Side-chain substitutions in a minibinder directed at Peroxiredoxin-2

The target was Peroxiredoxin-2, with the sequence: MACVCKAHVGKPAPEFQATAVVDGAFKEVKLSDYKGKYVVLFFYPLDFTFVCPTEIVAFSDRAAEFHKLNCEVLGVSVDSQFTHLAWINTPRKEGGLGPLNIPLLADVTRKLSSDYGVLKEDEGIAYRGLFVIDGKGVLRQVTINDLPVGRSVDEALRLVQAFQYTDEHGEVCPAGWAPGTQAWETGGAWVLLPTKPPSLLLCPALETKFPIYYSPNLTMPQ

The starting binder had the sequence: GEEERRRIMAELMRQIRILRALIRILQQLINAGDNSPEDRQLRREFADMIMYVIDIIIRLIRRLQQ

A model of the two together, with the target as the first chain:
Amino acid sequence: MACVCKAHVGKPAPEFQATAVVDGAFKEVKLSDYKGKYVVLFFYPLDFTFVCPTEIVAFSDRAAEFHKLNCEVLGVSVDSQFTHLAWINTPRKEGGLGPLNIPLLADVTRKLSSDYGVLKEDEGIAYRGLFVIDGKGVLRQVTINDLPVGRSVDEALRLVQAFQYTDEHGEVCPAGWAPGTQAWETGGAWVLLPTKPPSLLLCPALETKFPIYYSPNLTMPQ
Amino acid sequence: GEEERRRIMAELMRQIRILRALIRILQQLINAGDNSPEDRQLRREFADMIMYVIDIIIRLIRRLQQ
Repeated sequence: MACVCKAHVGKPAPEFQATAVVDGAFKEVKLSDYKGKYVVLFFYPLDFTFVCPTEIVAFSDRAAEFHKLNCEVLGVSVDSQFTHLAWINTPRKEGGLGPLNIPLLADVTRKLSSDYGVLKEDEGIAYRGLFVIDGKGVLRQVTINDLPVGRSVDEALRLVQAFQYTDEHGEVCPAGWAPGTQAWETGGAWVLLPTKPPSLLLCPALETKFPIYYSPNLTMPQ
Repeated sequence: GEEERRRIMAELMRQIRILRALIRILQQLINAGDNSPEDRQLRREFADMIMYVIDIIIRLIRRLQQ
């Protein structure tokens, strides 16, 4: 039977508790431990494969960039904490991870993968899901790649920064937005403007005001 | 069939790599010589995990012999 995904953008991210490897030691980690911080939670299929290390190492080597954004990065697979530690203690030249700057969470029961909708049930492993969770525990973004294609650290950083920017400024970040590029003010408005239909015309003026041209009579009779 | 045997072989090789890495950790724990109750428990947990992985390997080998 298909699992029921509990991870929906705009809703609280599913809570979890798992044993993680942190700085060479086993520690219990909960999502609620990260209140007040953004979290990038990413899933990978299996320890001791050749594709997974490059992605995990890339996030780990750049963990400081996320920390500067008040963001923590967590990796998850279905392998046990013992296997995670063994992989971390295997040198990169031998196919291991080496020391990591991010926690690896053990999802042995598959509950975390199932709750986040990334469990490949016929094989009991996780798809390559990446989830951006804000400081209130709200899920803001989901990426799910099939097994052969890894995720971009730059894109994860961009998404965190974009959501933090909109949290602070109330603006809309257009497609491909990066820090320092133009964003659009929403002003609470998201209704189409009438006179010319530019690509963004549909939104800026009128969450609480509707232009005559696009007035669907939502507030006009008042 | 042949594709199933390939998947079993790939998993077998993965488990062998895991086994070798676990043994290295257990050896390191033994060589450190720490006799605290916490370290003795950790050594036992790794030994138990090693035995579990060996059992997986045996089952995978048996599946290849079918």

All structures were predicted, and every statement about binding was inferred from them rather than measured.

1. The R14E mutant was predicted to bind the target far worse than the starting design. In the binder's first helix, R14 had formed a salt bridge with target D79, donated a hydrogen bond to the backbone of target D47 and lain against target L46 and F48. The mutant could not be placed on the target with confidence. Glutamate cannot donate that hydrogen bond and would face a like charge, which probably explains the loss. The starting sequence remained the working design.

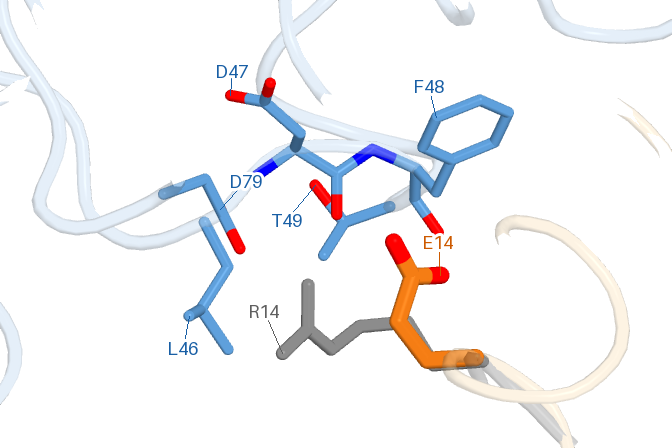
R14E is overlaid on the earlier design's pose, with the old side chain in gray, the new one in orange and target L46, D47, F48, T49 and D79 in blue. These views use one predicted model apiece and draw its polar contacts as dashes; only those that persist from model to model count as bonds in the text.

2. For M49E, the prediction was a large gain in affinity. In the binder's second helix, M49 had rested against target F82. Glutamate kept that contact and added a hydrogen bond to target S80, suggesting that its methylene groups could cover the ring while its carboxylate reached a polar partner. M49E was carried into the working design.

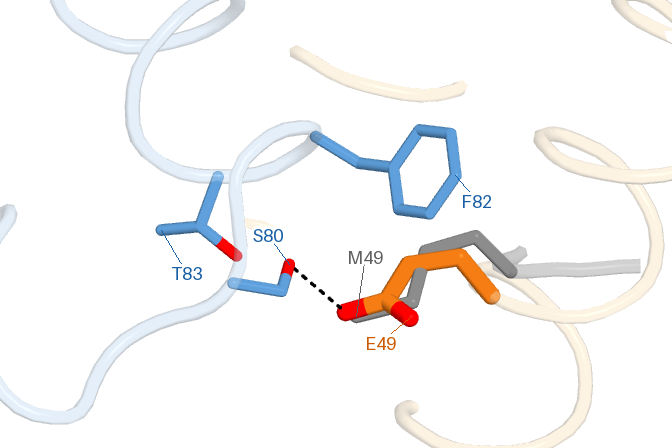
M49E is shown with target S80, F82 and T83.

3. The R17M+I18F change greatly hurt predicted binding. Binder M17 still touched target F48 but lost the hydrogen bond that arginine had made to its backbone. Binder F18 retained the isoleucine's contacts with target F48 and T83 and spread onto F82 and A86. Meanwhile, binder L22 lost contact with target F82, and binder E49 lost its hydrogen bond to target S80. The larger ring may have crowded its neighbours, although the effects of the two mutations could not be separated. Neither was kept.

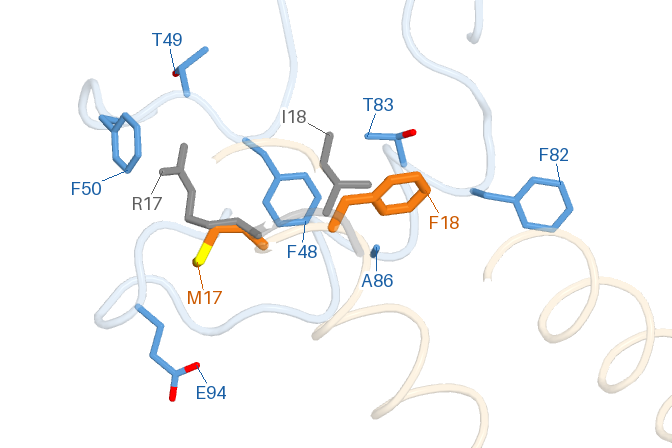
R17M+I18F is shown among target residues including F48, F50, F82, T83 and A86.

4. F46H rendered the binder less potent in its predicted binding. In the working design, F46 of the second helix lay against a hydrophobic patch formed by target F26, F82 and L85. Histidine met both aromatic residues but no longer reached the leucine. Its smaller, more polar ring was probably a poorer match for this surface, and phenylalanine was retained.

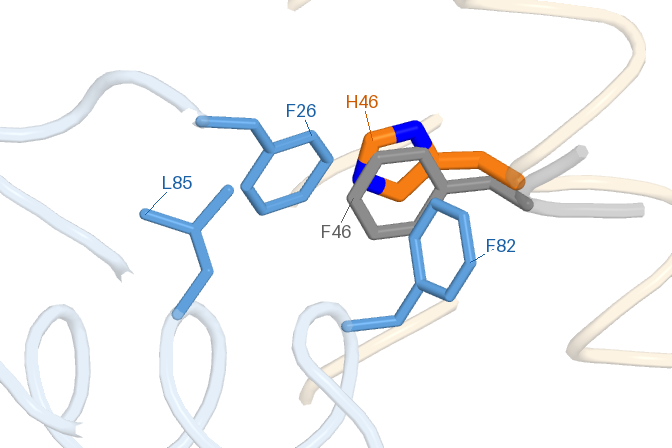
F46H is shown beside target F26, F82 and L85.

5. The I25L mutant was predicted to bind about as well as the working design. In the first helix, I25 had touched target L85 and A86. Leucine touched both and also reached target N89, while binder A21 lost its contact with target A86. The two equally sized hydrophobic side chains appeared to offer comparable packing, and the mutation was not adopted.

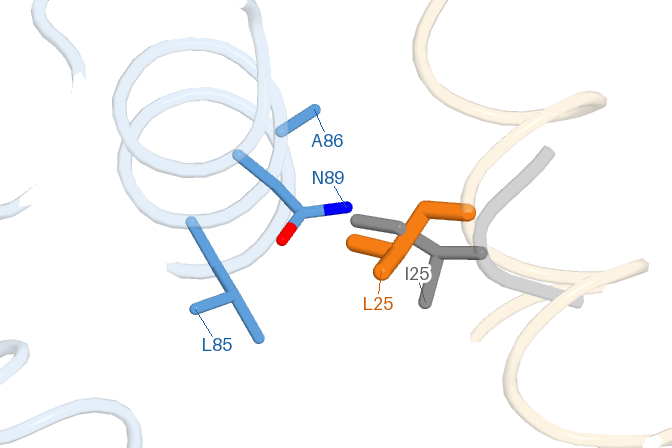
I25L is shown with target L85, A86 and N89.

6. I25V+D39G gave a gain in computed affinity. Binder V25 kept the contact with target A86 and exchanged target L85 for N89, and binder Q28 formed a new hydrogen bond to that same asparagine. Binder R17 ceased to pack against target F48. Position 39, in the second helix, had no consistent contact with the target as either aspartate or glycine. The shorter valine may have let Q28 approach its partner, but neither mutation was tested alone, so an indirect effect of the glycine remained possible. Both joined M49E in the working design.

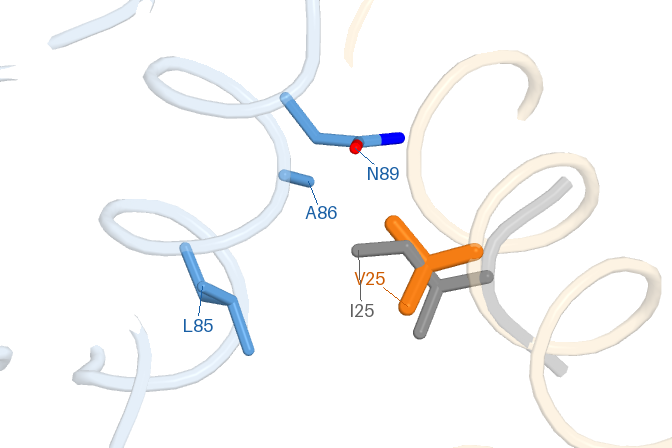
I25V is shown with target L85, A86 and N89.

7. The A21G+V25M change weakened modelled binding. The methyl group of binder A21 had sat against target F48 and A86, whereas glycine only grazed A86. Binder M25 kept the valine's contacts with target A86 and N89 and added L85, and binder R17 regained its packing against target F48. Removing the methyl group may have left a gap or loosened the helix, though the longer methionine could also have contributed. The pair was discarded.

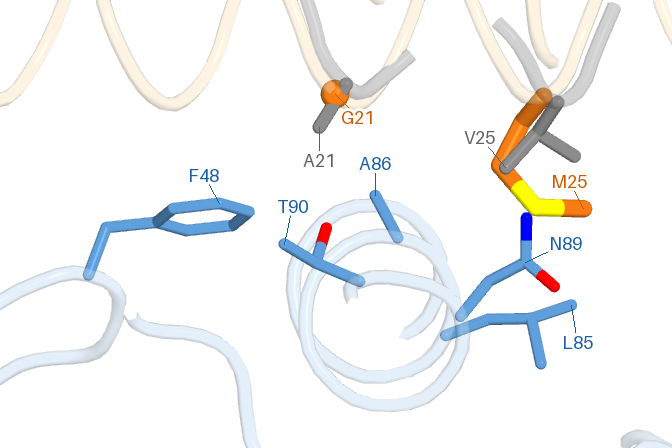
A21G+V25M is shown against target F48, L85, A86, N89 and T90.

8. R14L+I18Q made the binder much less potent at engaging the target, as predicted. Binder L14 made only glancing contact with target L46, D47 and T49, and had neither the arginine's salt bridge to target D79 nor its backbone hydrogen bond. Binder Q18 still met target F48 and T83, now with a polar side chain, and the bond from binder Q28 to target N89 disappeared. Loss of the arginine's interactions was a plausible cause, but the glutamine's share was unresolved. The working design was unchanged.

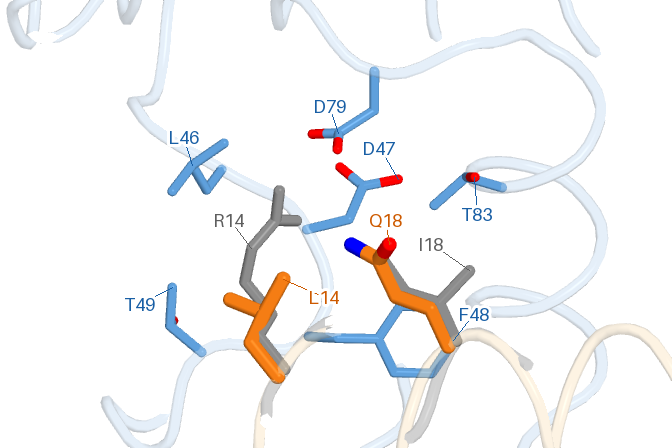
R14L+I18Q is shown with target L46, D47, F48, T49, D79 and T83.

9. The I18A mutant was expected to bind the target less well. Binder I18 had spanned target F48 and T83, whereas alanine reached only F48. Renewed packing between binder R17 and target F48 apparently did not compensate. A methyl group was probably too small to fill the space that isoleucine had occupied, and I18 was kept.

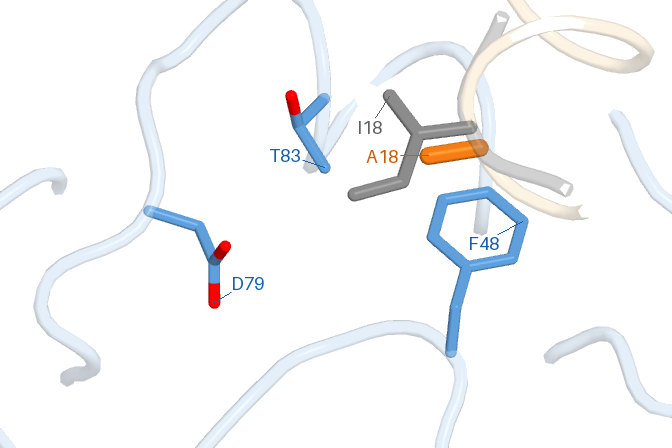
I18A is shown near target F48, D79 and T83.

10. The result for R14A+F46L was a large loss in predicted affinity. Binder A14 gave up the polar bonds to target D47 and D79 and only brushed F48. Leucine at binder position 46 held on to target F82 but lost F26 and L85. The binder shifted on the target: its L42 met target F82 and its E49 hydrogen-bonded to target T83, while the losses included the salt bridge between binder R24 and target E94. Trimming a large side chain from each helix probably left too little to hold the original pose, and neither mutation was retained.

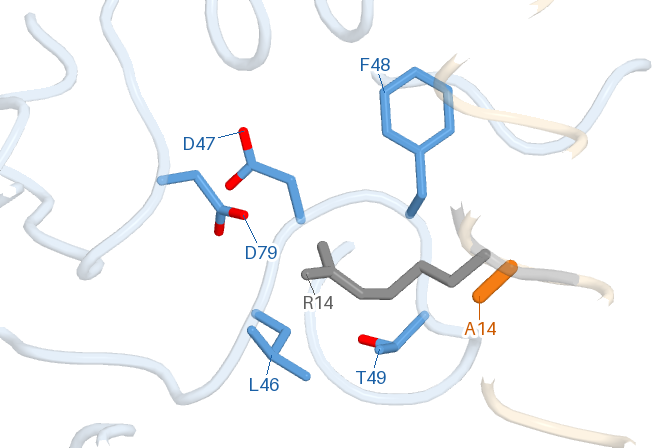
R14A is shown with target L46, D47, F48, T49 and D79.

11. The F46Q change severely impaired computed binding. Where the binder's phenylalanine had covered target F26, F82 and L85, glutamine made only marginal contact with F82. Binder Q28 also lost its hydrogen bond to target N89. The penalty exceeded that of histidine in the earlier working design, consistent with a patch that favors a flat ring, preferably a nonpolar one. F46 stayed in place.

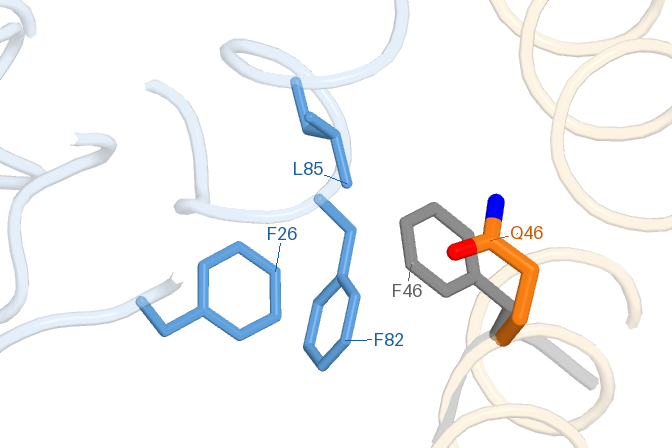
F46Q is shown beside target F26, F82 and L85.

12. R14Y+L22E left the binder far weaker in its predicted binding. Binder Y14 preserved the hydrogen bond to the backbone of target D47 and the contact with F48, but lost target L46 and the salt bridge to D79. Binder L22 had lain against target F82 and A86, and glutamate traded that packing for a hydrogen bond to target T83. Binder Q28 and F46 also parted from target N89 and F26, respectively. Hydrogen bonding seemed insufficient to offset the combined loss of a charge pair and hydrophobic cover. The mutant was set aside.

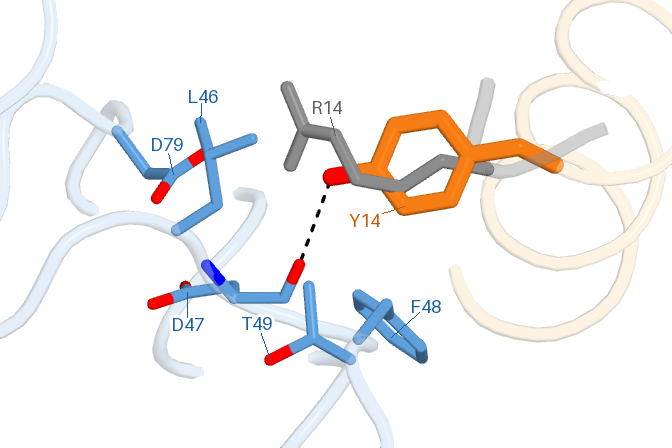
R14Y is shown with target L46, D47, F48, T49 and D79.

13. The V25L+F46L mutant was predicted to bind worse than the working design. Binder L25 touched target L85 and A86 instead of A86 and N89, and leucine at binder position 46 again reached only target F82. Binder A21 lost contact with target A86, and binder Q28 lost its bond to target N89. Because leucine had earlier matched isoleucine at position 25, the decline might reflect a reversal of any benefit from valine, poorer coverage of the hydrophobic patch, or both. Neither mutation was carried forward.

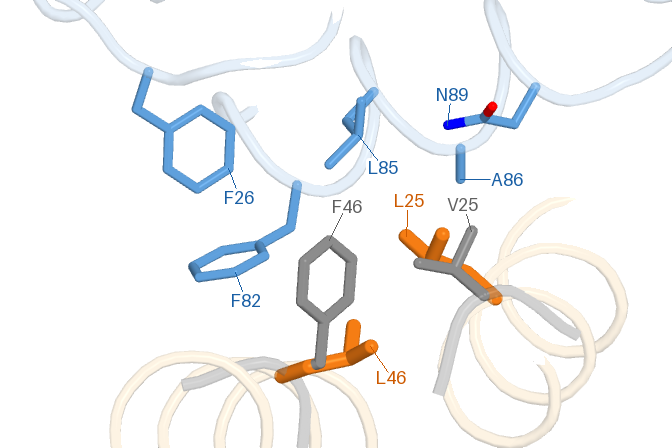
V25L+F46L is shown against target F26, F82, L85, A86 and N89.

14. For E49D, the models indicated a large loss in affinity. Aspartate preserved the binder's negative charge and its contact with target F82, but not the hydrogen bond to target S80. Shorter by one methylene group, it probably could not reach the serine. Methionine had also lacked this bond and fared much worse than glutamate, so the position appeared to need both length and a good acceptor. E49 was retained.

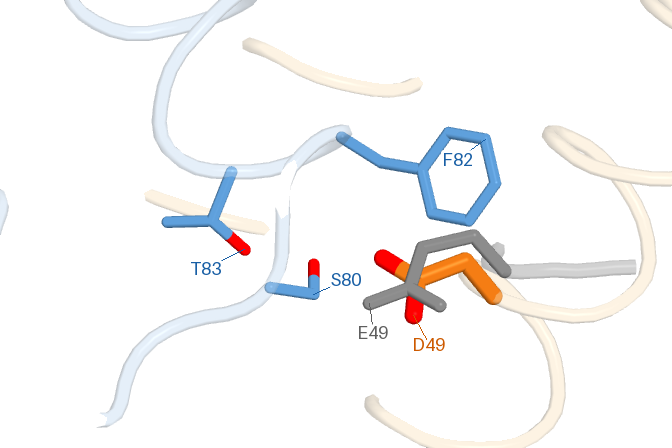
E49D is shown with target S80, F82 and T83.

15. The R14F change sharply reduced predicted binding. The binder's new ring lay against target F48 and T49 but could replace neither of the arginine's polar bonds to target D47 and D79. Binder I18 also lost target T83, and binder Q28 lost its bond to target N89. Aromatic packing thus seemed a poor substitute for the guanidinium group, and the mutation was rejected.

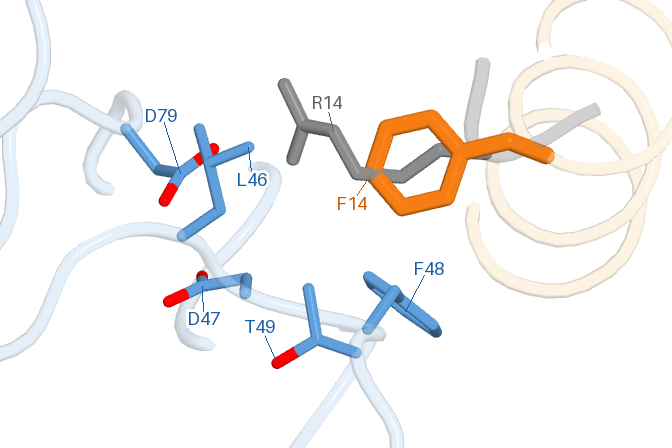
R14F is shown with target L46, D47, F48, T49 and D79.

16. R14V rendered the binder less potent in modelled binding. Of the arginine's contacts, valine kept only that with target F48. Binder V25 and Q28 both separated from target N89, while binder R17 regained packing against target F48. The missing polar bonds probably accounted for the decline, but the contacts did not explain why it was milder than with phenylalanine. R14 remained in the working design.

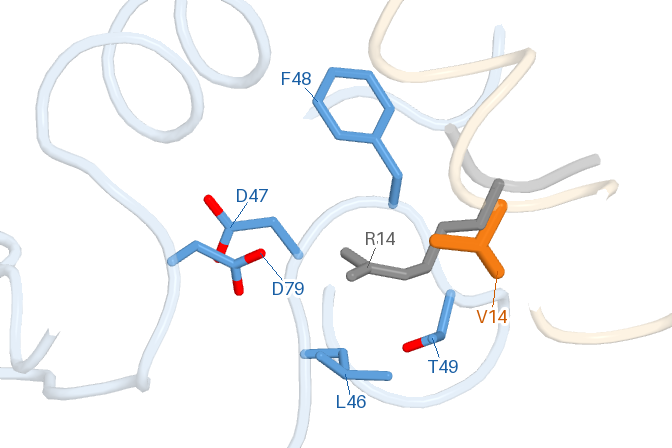
R14V is shown with target L46, D47, F48, T49 and D79.

17. The V25L+L42R mutant was predicted to bind the target far worse. Binder L25 again kept target A86 and exchanged N89 for L85, and the hydrogen bond from binder Q28 to target N89 was lost. In the second helix, R42 touched target F26 as leucine had. Placing a charge against this hydrophobic patch may have been costly, but L42R was not tested alone, and the contacts did not fully account for the size of the loss. Neither mutation was kept.

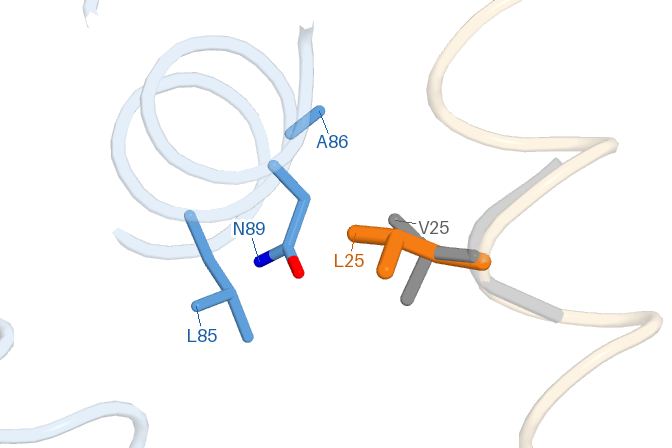
V25L is shown with target L85, A86 and N89.

The best design overall was mutant 6, which carried I25V+D39G+M49E relative to the start. Its interface was modelled with confidence, and it was predicted to bind far better than the starting design.

Its sequence was: GEEERRRIMAELMRQIRILRALIRVLQQLINAGDNSPEGRQLRREFADEIMYVIDIIIRLIRRLQQ

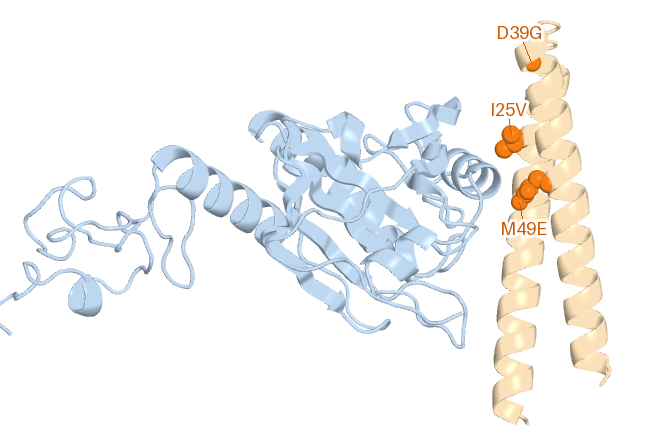
The whole final complex is shown with the target in pale blue, the binder in pale orange and the side chains that differ from the start as orange spheres.

Taken together, the predictions favored hydrophobic packing flanked by precisely placed polar groups. The clearest polar preferences were arginine at binder position 14, pairing with target D79 and the D47 backbone, and glutamate at position 49, long enough to reach target S80 while resting on F82. For packing, they favored phenylalanine at binder position 46 over target F26, F82 and L85, and a medium-sized hydrophobic residue, isoleucine, at position 18 against target F48 and T83.

With less certainty, because the evidence came from paired mutations, the models favored binder R17 for its bond to the target F48 backbone, A21 and L22 against target A86, and L42 against target F26. A compact valine at binder position 25, introduced together with G39, accompanied the hydrogen bond from binder Q28 to target N89. The predictions argued against replacing binder R14, shortening E49 or I18, and making position 46 smaller or more polar. More tentatively, they disfavored a bulky ring at binder position 18, glycine at 21 and charged side chains at 22 or 42.